Q: The target is a Flavobacteriales protein annotated as "plasmid stabilization system".

Target sequence: MIIWNKRAENSLDKITNYIGKHFSQKEEDVFVIQVLETLTAIAEFPKAYPETKLLKGARKAVIHPHSTLFYRIDSKKKIRLLLFWDNRNNPRKLK

Starting antibody Fv, with each chain numbered sequentially: VH: QVQLQQSDAELVKPGASVKISCKASGYFFLLFAIHWVKQKPEQGLEWIGYIDPRRGTIKYNEKFKGKATLTADKSSSTAYMQLNSLTSEDSAVYFCKMTAGIYWGQGTTLTVSS VL: DIVMTQSQKFMSTSLGNRVSVTCKASQNVKQFVAWFQQKPGQSPKTLIYSASTRLSGVPDRFTGSGSGTDFTLTINNVQSEDLAEYFCQQYDKVPYTFGGGTKLEIK

Modelled complex:
Amino acid sequence: MIIWNKRAENSLDKITNYIGKHFSQKEEDVFVIQVLETLTAIAEFPKAYPETKLLKGARKAVIHPHSTLFYRIDSKKKIRLLLFWDNRNNPRKLK
Amino acid sequence: QVQLQQSDAELVKPGASVKISCKASGYFFLLFAIHWVKQKPEQGLEWIGYIDPRRGTIKYNEKFKGKATLTADKSSSTAYMQLNSLTSEDSAVYFCKMTAGIYWGQGTTLTVSS
Amino acid sequence: DIVMTQSQKFMSTSLGNRVSVTCKASQNVKQFVAWFQQKPGQSPKTLIYSASTRLSGVPDRFTGSGSGTDFTLTINNVQSEDLAEYFCQQYDKVPYTFGGGTKLEIK
């Protein structure tokens, strides 16, 4: 089961709006497919991606060279999406 | 897991209208444009149009303008296609799908018969 | 409208062989082509998007290639479950359009 934190919803929306506005709907669609493929992999293999010190208890999955998903395994059946990060941002803003 | 669940098969008379639903599970409804596709056994697949529920953008194949009306309800994560002024040429299986076809609905069979 | 042409309507092959299904666009569609598999009585299933990107869960014996106007779906080591109809679709320009389909038979 994948559970979305509000920050994850909001951060993904910012990224997809940026792509759609500055590139095109086609490029946004490709990115969204990459997100879903990543979520599918996490659902099947929750520990597939490395842990990170940037957020306590989190793992990070690089979706695209400019975009990273942070998530946490809350229980055997619960995966929590924490945020989608634009890798060009200052890492101090991560908290 | 994302799933697209379509409404049940319809048997209708010529001249009527029908509204086919496509419910997306989870948060993903706002991430995708929802596309509609018509399939007849001898004519293959035709793209009808898409709706982007987040932006409210709707695009139609010119062949289906006036025939099909696409809407979406964000609160129920459901897209709808209304088909108007039905004729036997509208008898087909109708699919909803997400952009690039990651997920297809199971199809809704429409039979228009006098 | 961009016409997607699959010149071979029927193909027949044996288990283990390699087959290639071709698709030609009437205009440049860059890499914005998808390939679908449809078995009798079922919904289409996406195999490939962006011309060559395989969806998760699709066997690696399915490969897509091409860009611009000429696209190919290659099935290596054909299996009995590959009996299906295969469609290409362009999604570069509205209206999005499908190829006429290629039915693959396994003898």

A: Every structure and binding outcome discussed here is computed, not measured.

Q: What does heavy-chain p.Ile102Asn + light-chain p.Leu55Phe do in the first round?

A: Predicted binding hardly changes, so the starting design remains the template. Heavy-chain Ile102 lies against target Ile33 and Leu36, and polar Asn gives up both contacts. Light-chain Phe55 reaches Ile33, whereas Leu only grazes Glu37, and heavy-chain Tyr103 picks up Leu36. These new hydrophobic contacts may offset the lost ones.

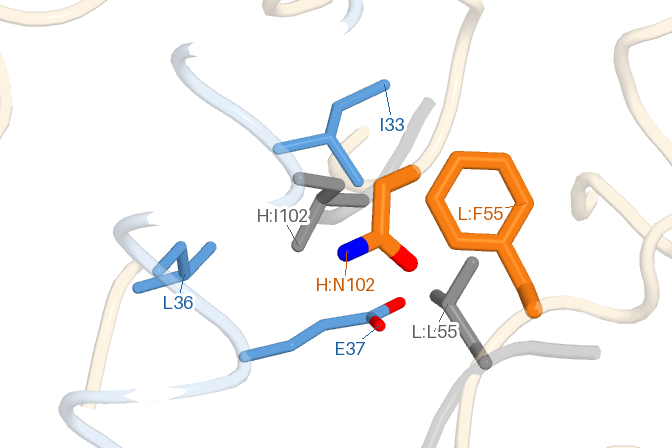
Heavy-chain p.Ile102Asn + light-chain p.Leu55Phe near target Ile33, Leu36 and Glu37, with old side chains gray, new ones orange and target residues blue. These views use one predicted model apiece and draw its polar contacts as dashes; the discussion ignores those that don't recur across predictions.

Q: And heavy-chain p.Thr99Ile, in CDR-H3?

A: It is computed to be neutral and is not kept. Both side chains rest against target Asp29, whose charge offers little to a more hydrophobic partner. Light-chain Leu55 and Ser56 add contacts with Glu37, to no evident benefit.

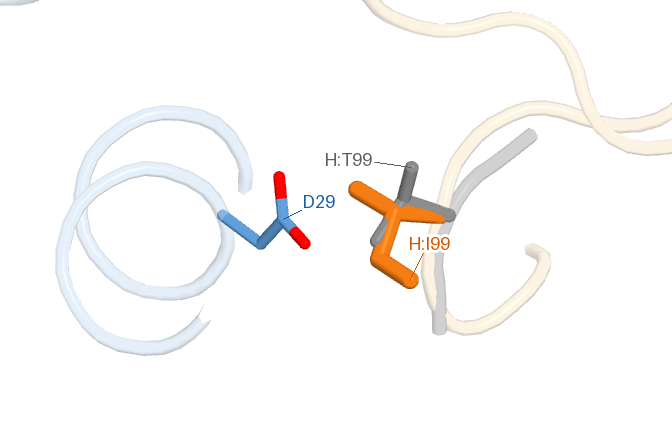
Heavy-chain p.Thr99Ile beside target Asp29.

Q: How does heavy-chain p.Leu31Asn fare in CDR-H1?

A: It brings a large predicted gain and becomes the template. Leu31 touches target Trp4 and Leu12, while Asn31 has no lasting contact, so the local chemistry does not explain the result. The antibody sits differently, however. Heavy-chain Tyr27 now meets target Leu39, Tyr50 meets Gln25 and Thr99 meets Val32, while Phe32 leaves Leu36 and Ala100 leaves Ile33. Removing the leucine may permit a better overall fit.

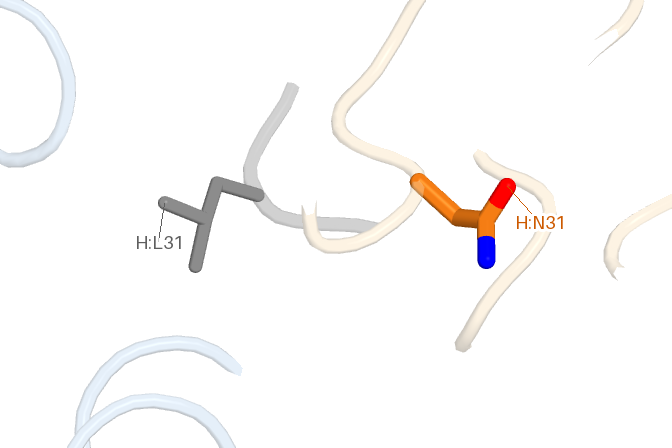
Heavy-chain p.Leu31Asn, with the old binder laid onto the new pose and no target residue near enough to draw.

Q: What about heavy-chain p.Asp52His + p.Pro53Met + light-chain p.Phe32Trp?

A: The modelled interaction gets stronger, and all three swaps enter the template. In CDR-H2, Asp52 hydrogen-bonds to target Gln25 but sits close to the similarly negative Glu28. His52 replaces that likely repulsion with a hydrogen bond to Glu28. Neither residue at 53 holds a contact. In CDR-L1, the larger Trp32 ring extends coverage from target Lys26 to Glu27.

Heavy-chain Asn31 also gains hydrogen bonds to target Asp13 and Thr16, while Arg54 loses its bonds to Thr16 and Asn17, and heavy-chain Phe32 loosens from Val32. No single swap can be credited.

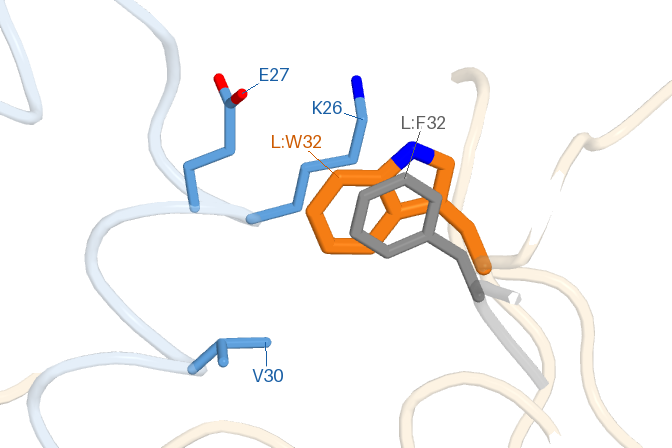
Light-chain p.Phe32Trp beside target Lys26, Glu27 and Val30.

Q: What follows from heavy-chain p.Phe28Arg?

A: There is no clear predicted gain or loss, and Phe28 stays. By now this CDR-H1 ring only brushes target Trp4 and Glu9. Arg forms a salt bridge with Glu9 and heavy-chain Tyr27 reaches Trp4, but heavy-chain Ile102 and light-chain Leu55 lose Glu37. The gains and losses may cancel.

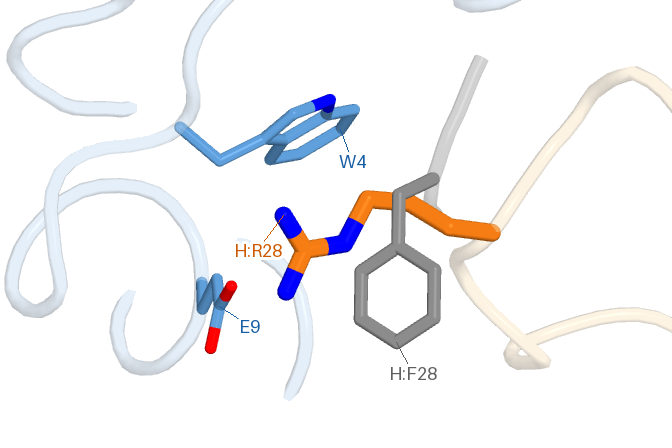
Heavy-chain p.Phe28Arg near target Trp4 and Glu9.

Q: And heavy-chain p.Arg55Gln, in CDR-H2?

A: That is predicted to weaken binding, so the template keeps Arg55. Arginine forms a salt bridge with target Glu28 and hydrogen bonds with Asn17 and Gln25. Shorter, uncharged Gln retains only the Asn17 bond, suggesting that both reach and positive charge matter here.

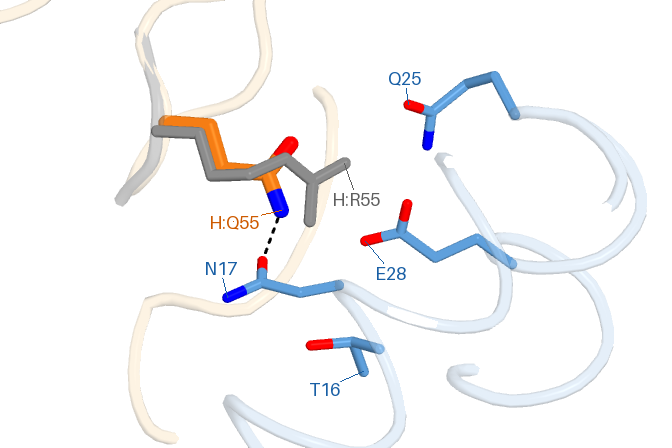
Heavy-chain p.Arg55Gln among target Thr16, Asn17, Gln25 and Glu28.

Q: What happens with light-chain p.Tyr49Leu, in the framework?

A: The modelled interaction is about as strong as before, and the swap is dropped. Tyr49 covers target Val30 and Ile33, whereas Leu just skims Ile33. Heavy-chain Ile102 and light-chain Leu55 also slip off Glu37. These contacts appear to contribute little.

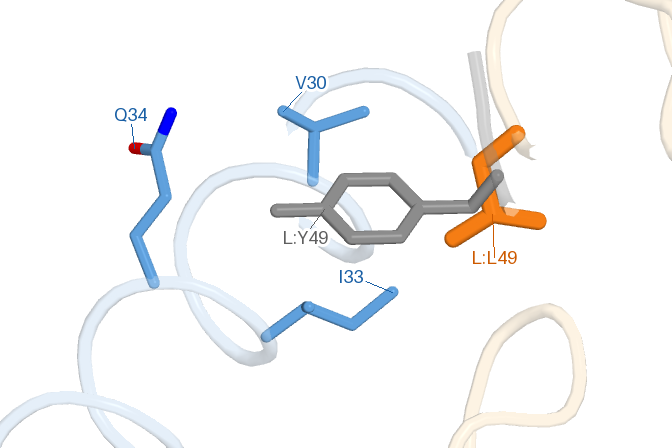
Light-chain p.Tyr49Leu near target Val30, Ile33 and Gln34.

Q: How does heavy-chain p.Ala33Thr + light-chain p.Tyr91Phe turn out?

A: The pair is computed to be favorable and joins the template. In CDR-H1, Ala33 scarcely reaches target Gln25 and Asp29. Thr fits against Gln25 and adds a hydroxyl that hydrogen-bonds to Asp29, although heavy-chain His35 loses its own bond to that residue. In CDR-L3, Tyr91 only grazes target Lys26 and Val30, while Phe settles against Lys26. Light-chain Leu55 loses Glu37. Either swap, or both, could account for the gain.

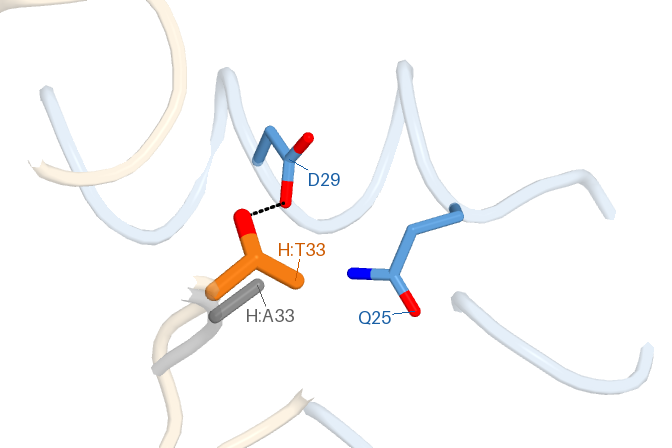
Heavy-chain p.Ala33Thr beside target Gln25 and Asp29.

Q: What does heavy-chain p.Phe29Ile do?

A: It is expected neither to help nor to hurt much, so Phe29 remains. This CDR-H1 ring spans target Trp4, Leu12, Val32 and Leu36. The smaller Ile holds just Trp4 and Leu12, and light-chain Phe91 loses Lys26. Partial hydrophobic coverage may be enough for this patch.

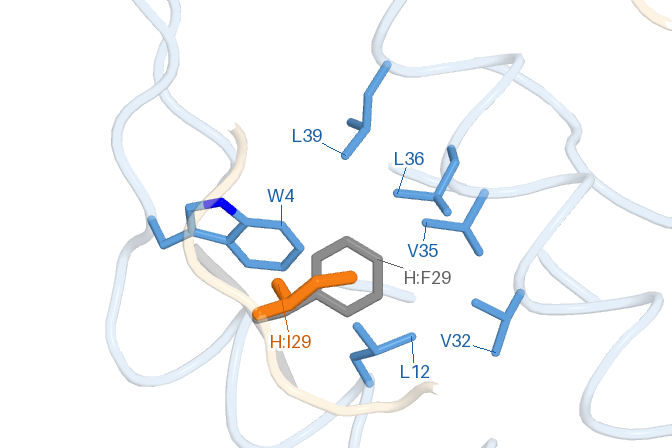
Heavy-chain p.Phe29Ile near target Trp4, Leu12, Val32, Val35, Leu36 and Leu39.

Q: And heavy-chain p.Thr33Gln?

A: The result is a predicted loss, and Thr33 is retained. Gln still touches target Gln25 and hydrogen-bonds to it, but gives up the bond to Asp29. Heavy-chain Tyr27 trades Leu36 for Thr40, Met98 gains Leu36, and light-chain Phe91 loses Lys26. A short hydroxyl side chain seems better placed for Asp29 than a long amide.

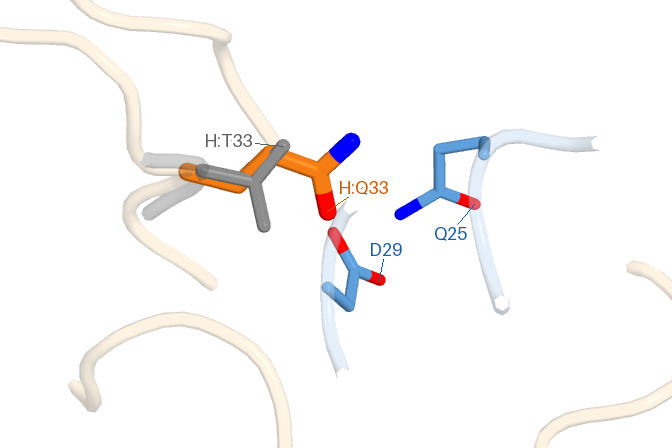
Heavy-chain p.Thr33Gln beside target Gln25 and Asp29.

Q: What comes of heavy-chain p.Tyr50Asp + light-chain p.Leu55Ile + p.Phe91Tyr?

A: Together they are computed to be unfavorable, and none is kept. In CDR-H2, Tyr50 lies against target Gln25, a contact the short, charged Asp cannot hold. Light-chain Ile55 loses Leu's faint contacts with Ile33 and Glu37, while Tyr91 touches Lys26 as Phe does.

Heavy-chain Thr33 switches its hydrogen bond from Asp29 to Gln25, and Phe29 gains Val35. Light-chain Ser56 touches Glu37 but loses a hydrogen bond to it. Losing the Tyr50 ring is a plausible cause, though this round cannot separate the swaps.

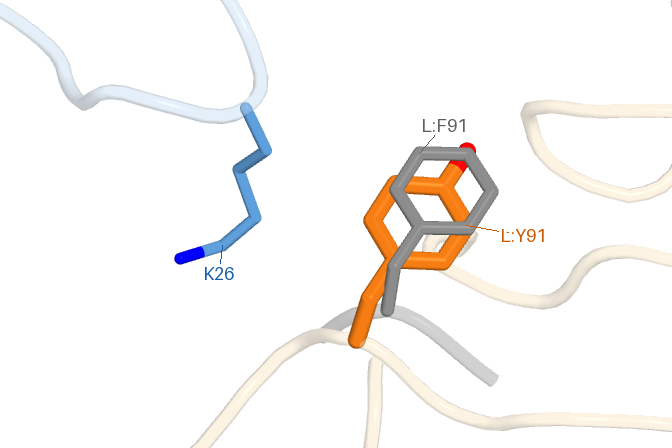
Light-chain p.Phe91Tyr beside target Lys26.

Q: What about light-chain p.Lys93Ser, in CDR-L3?

A: Predicted binding stays level, and the template is unchanged. Neither side chain engages the target, which probably explains the indifference. Elsewhere, light-chain Leu55 regains Glu37 and heavy-chain Asn31 loses Leu12.

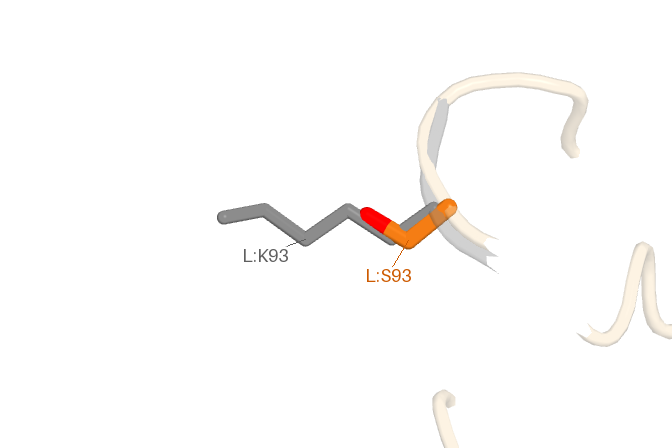
Light-chain p.Lys93Ser, with no target residue near enough to draw.

Q: And heavy-chain p.Phe29Ile + p.Phe32Tyr?

A: The pair makes no real predicted difference and is set aside. Ile29 again keeps target Trp4 and Leu12 while giving up Val32 and Leu36. At heavy-chain 32, either ring only brushes target Val32, so the added hydroxyl seems to find no useful partner.

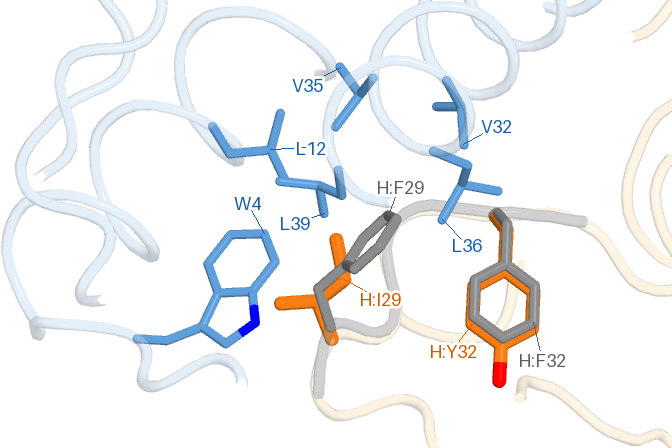
Heavy-chain p.Phe29Ile + p.Phe32Tyr near target Trp4, Leu12, Val32, Val35, Leu36 and Leu39.

Q: How does light-chain p.Tyr49His fare?

A: It too is computed to be neutral, so Tyr49 stays. The smaller, more polar ring preserves the contacts with target Val30 and Ile33. Given the similar result with Leu, this position looks tolerant.

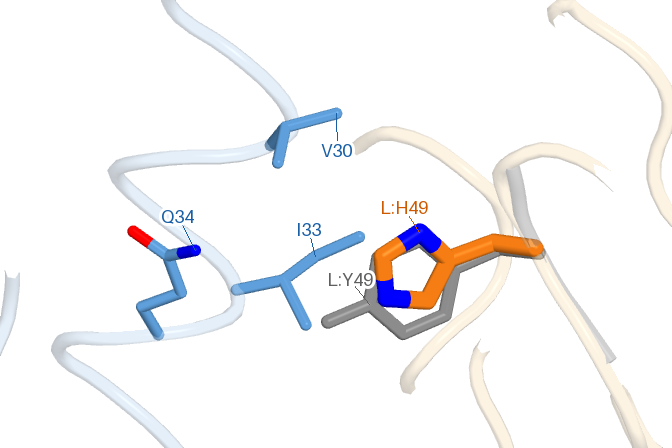
Light-chain p.Tyr49His near target Val30, Ile33 and Gln34.

Q: What does heavy-chain p.Tyr50Leu do?

A: The modelled interaction gets weaker, and Tyr50 is kept. Leu loses the contact with target Gln25, and heavy-chain Thr33 loses its bond to Asp29. Both losses also occur in the round with Asp50. Hydrophobicity alone thus seems insufficient: the tyrosine may both reach Gln25 and help position Thr33.

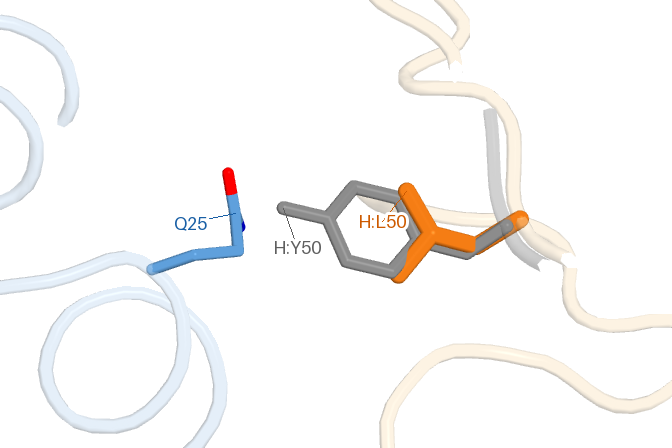
Heavy-chain p.Tyr50Leu beside target Gln25.

Q: Which design comes out best?

A: It is the template from round eight, with heavy-chain p.Leu31Asn + p.Ala33Thr + p.Asp52His + p.Pro53Met + light-chain p.Phe32Trp + p.Tyr91Phe. It shows a large predicted gain over the start, and its interface is modelled with confidence.

Its sequence is: VH: QVQLQQSDAELVKPGASVKISCKASGYFFLNFTIHWVKQKPEQGLEWIGYIHMRRGTIKYNEKFKGKATLTADKSSSTAYMQLNSLTSEDSAVYFCKMTAGIYWGQGTTLTVSS VL: DIVMTQSQKFMSTSLGNRVSVTCKASQNVKQWVAWFQQKPGQSPKTLIYSASTRLSGVPDRFTGSGSGTDFTLTINNVQSEDLAEYFCQQFDKVPYTFGGGTKLEIK

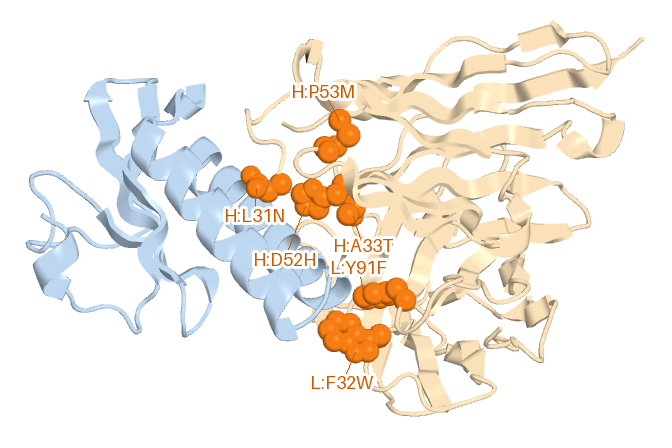
The whole final complex, with the target pale blue, the binder pale orange and side chains that differ from the start as orange spheres.

Q: What does this target want from a binder?

A: The predictions favor a close polar fit to its mostly helical site. On the heavy chain, that means a long, positive Arg55 for target Glu28, an aromatic Tyr50 against Gln25, and a short hydroxyl at Thr33 for Asp29. Replacing any of these alone is expected to hurt. Asn is strongly favored over Leu at 31 and ends up bonding to target Asp13 and Thr16, while Arg54 pairs with Asp13 and His52 with Glu28.

On the light chain, the favored design sets the Trp32 and Phe91 rings against target Lys26, with Asp92 supplying the opposite charge. Those rings, like heavy-chain His52, arrive in combinations, so their individual worth is uncertain.

Heavy-chain Tyr27, Phe29 and Ile102 and light-chain Tyr49 cover the target's hydrophobic surface, including Trp4, Leu12, Ile33 and Leu36. The swaps tried there are tolerated but bring no predicted gain. The predictions argue against removing the charge at heavy-chain 55, losing the ring at 50 or lengthening 33, and more tentatively against placing an acidic side chain beside target Glu28.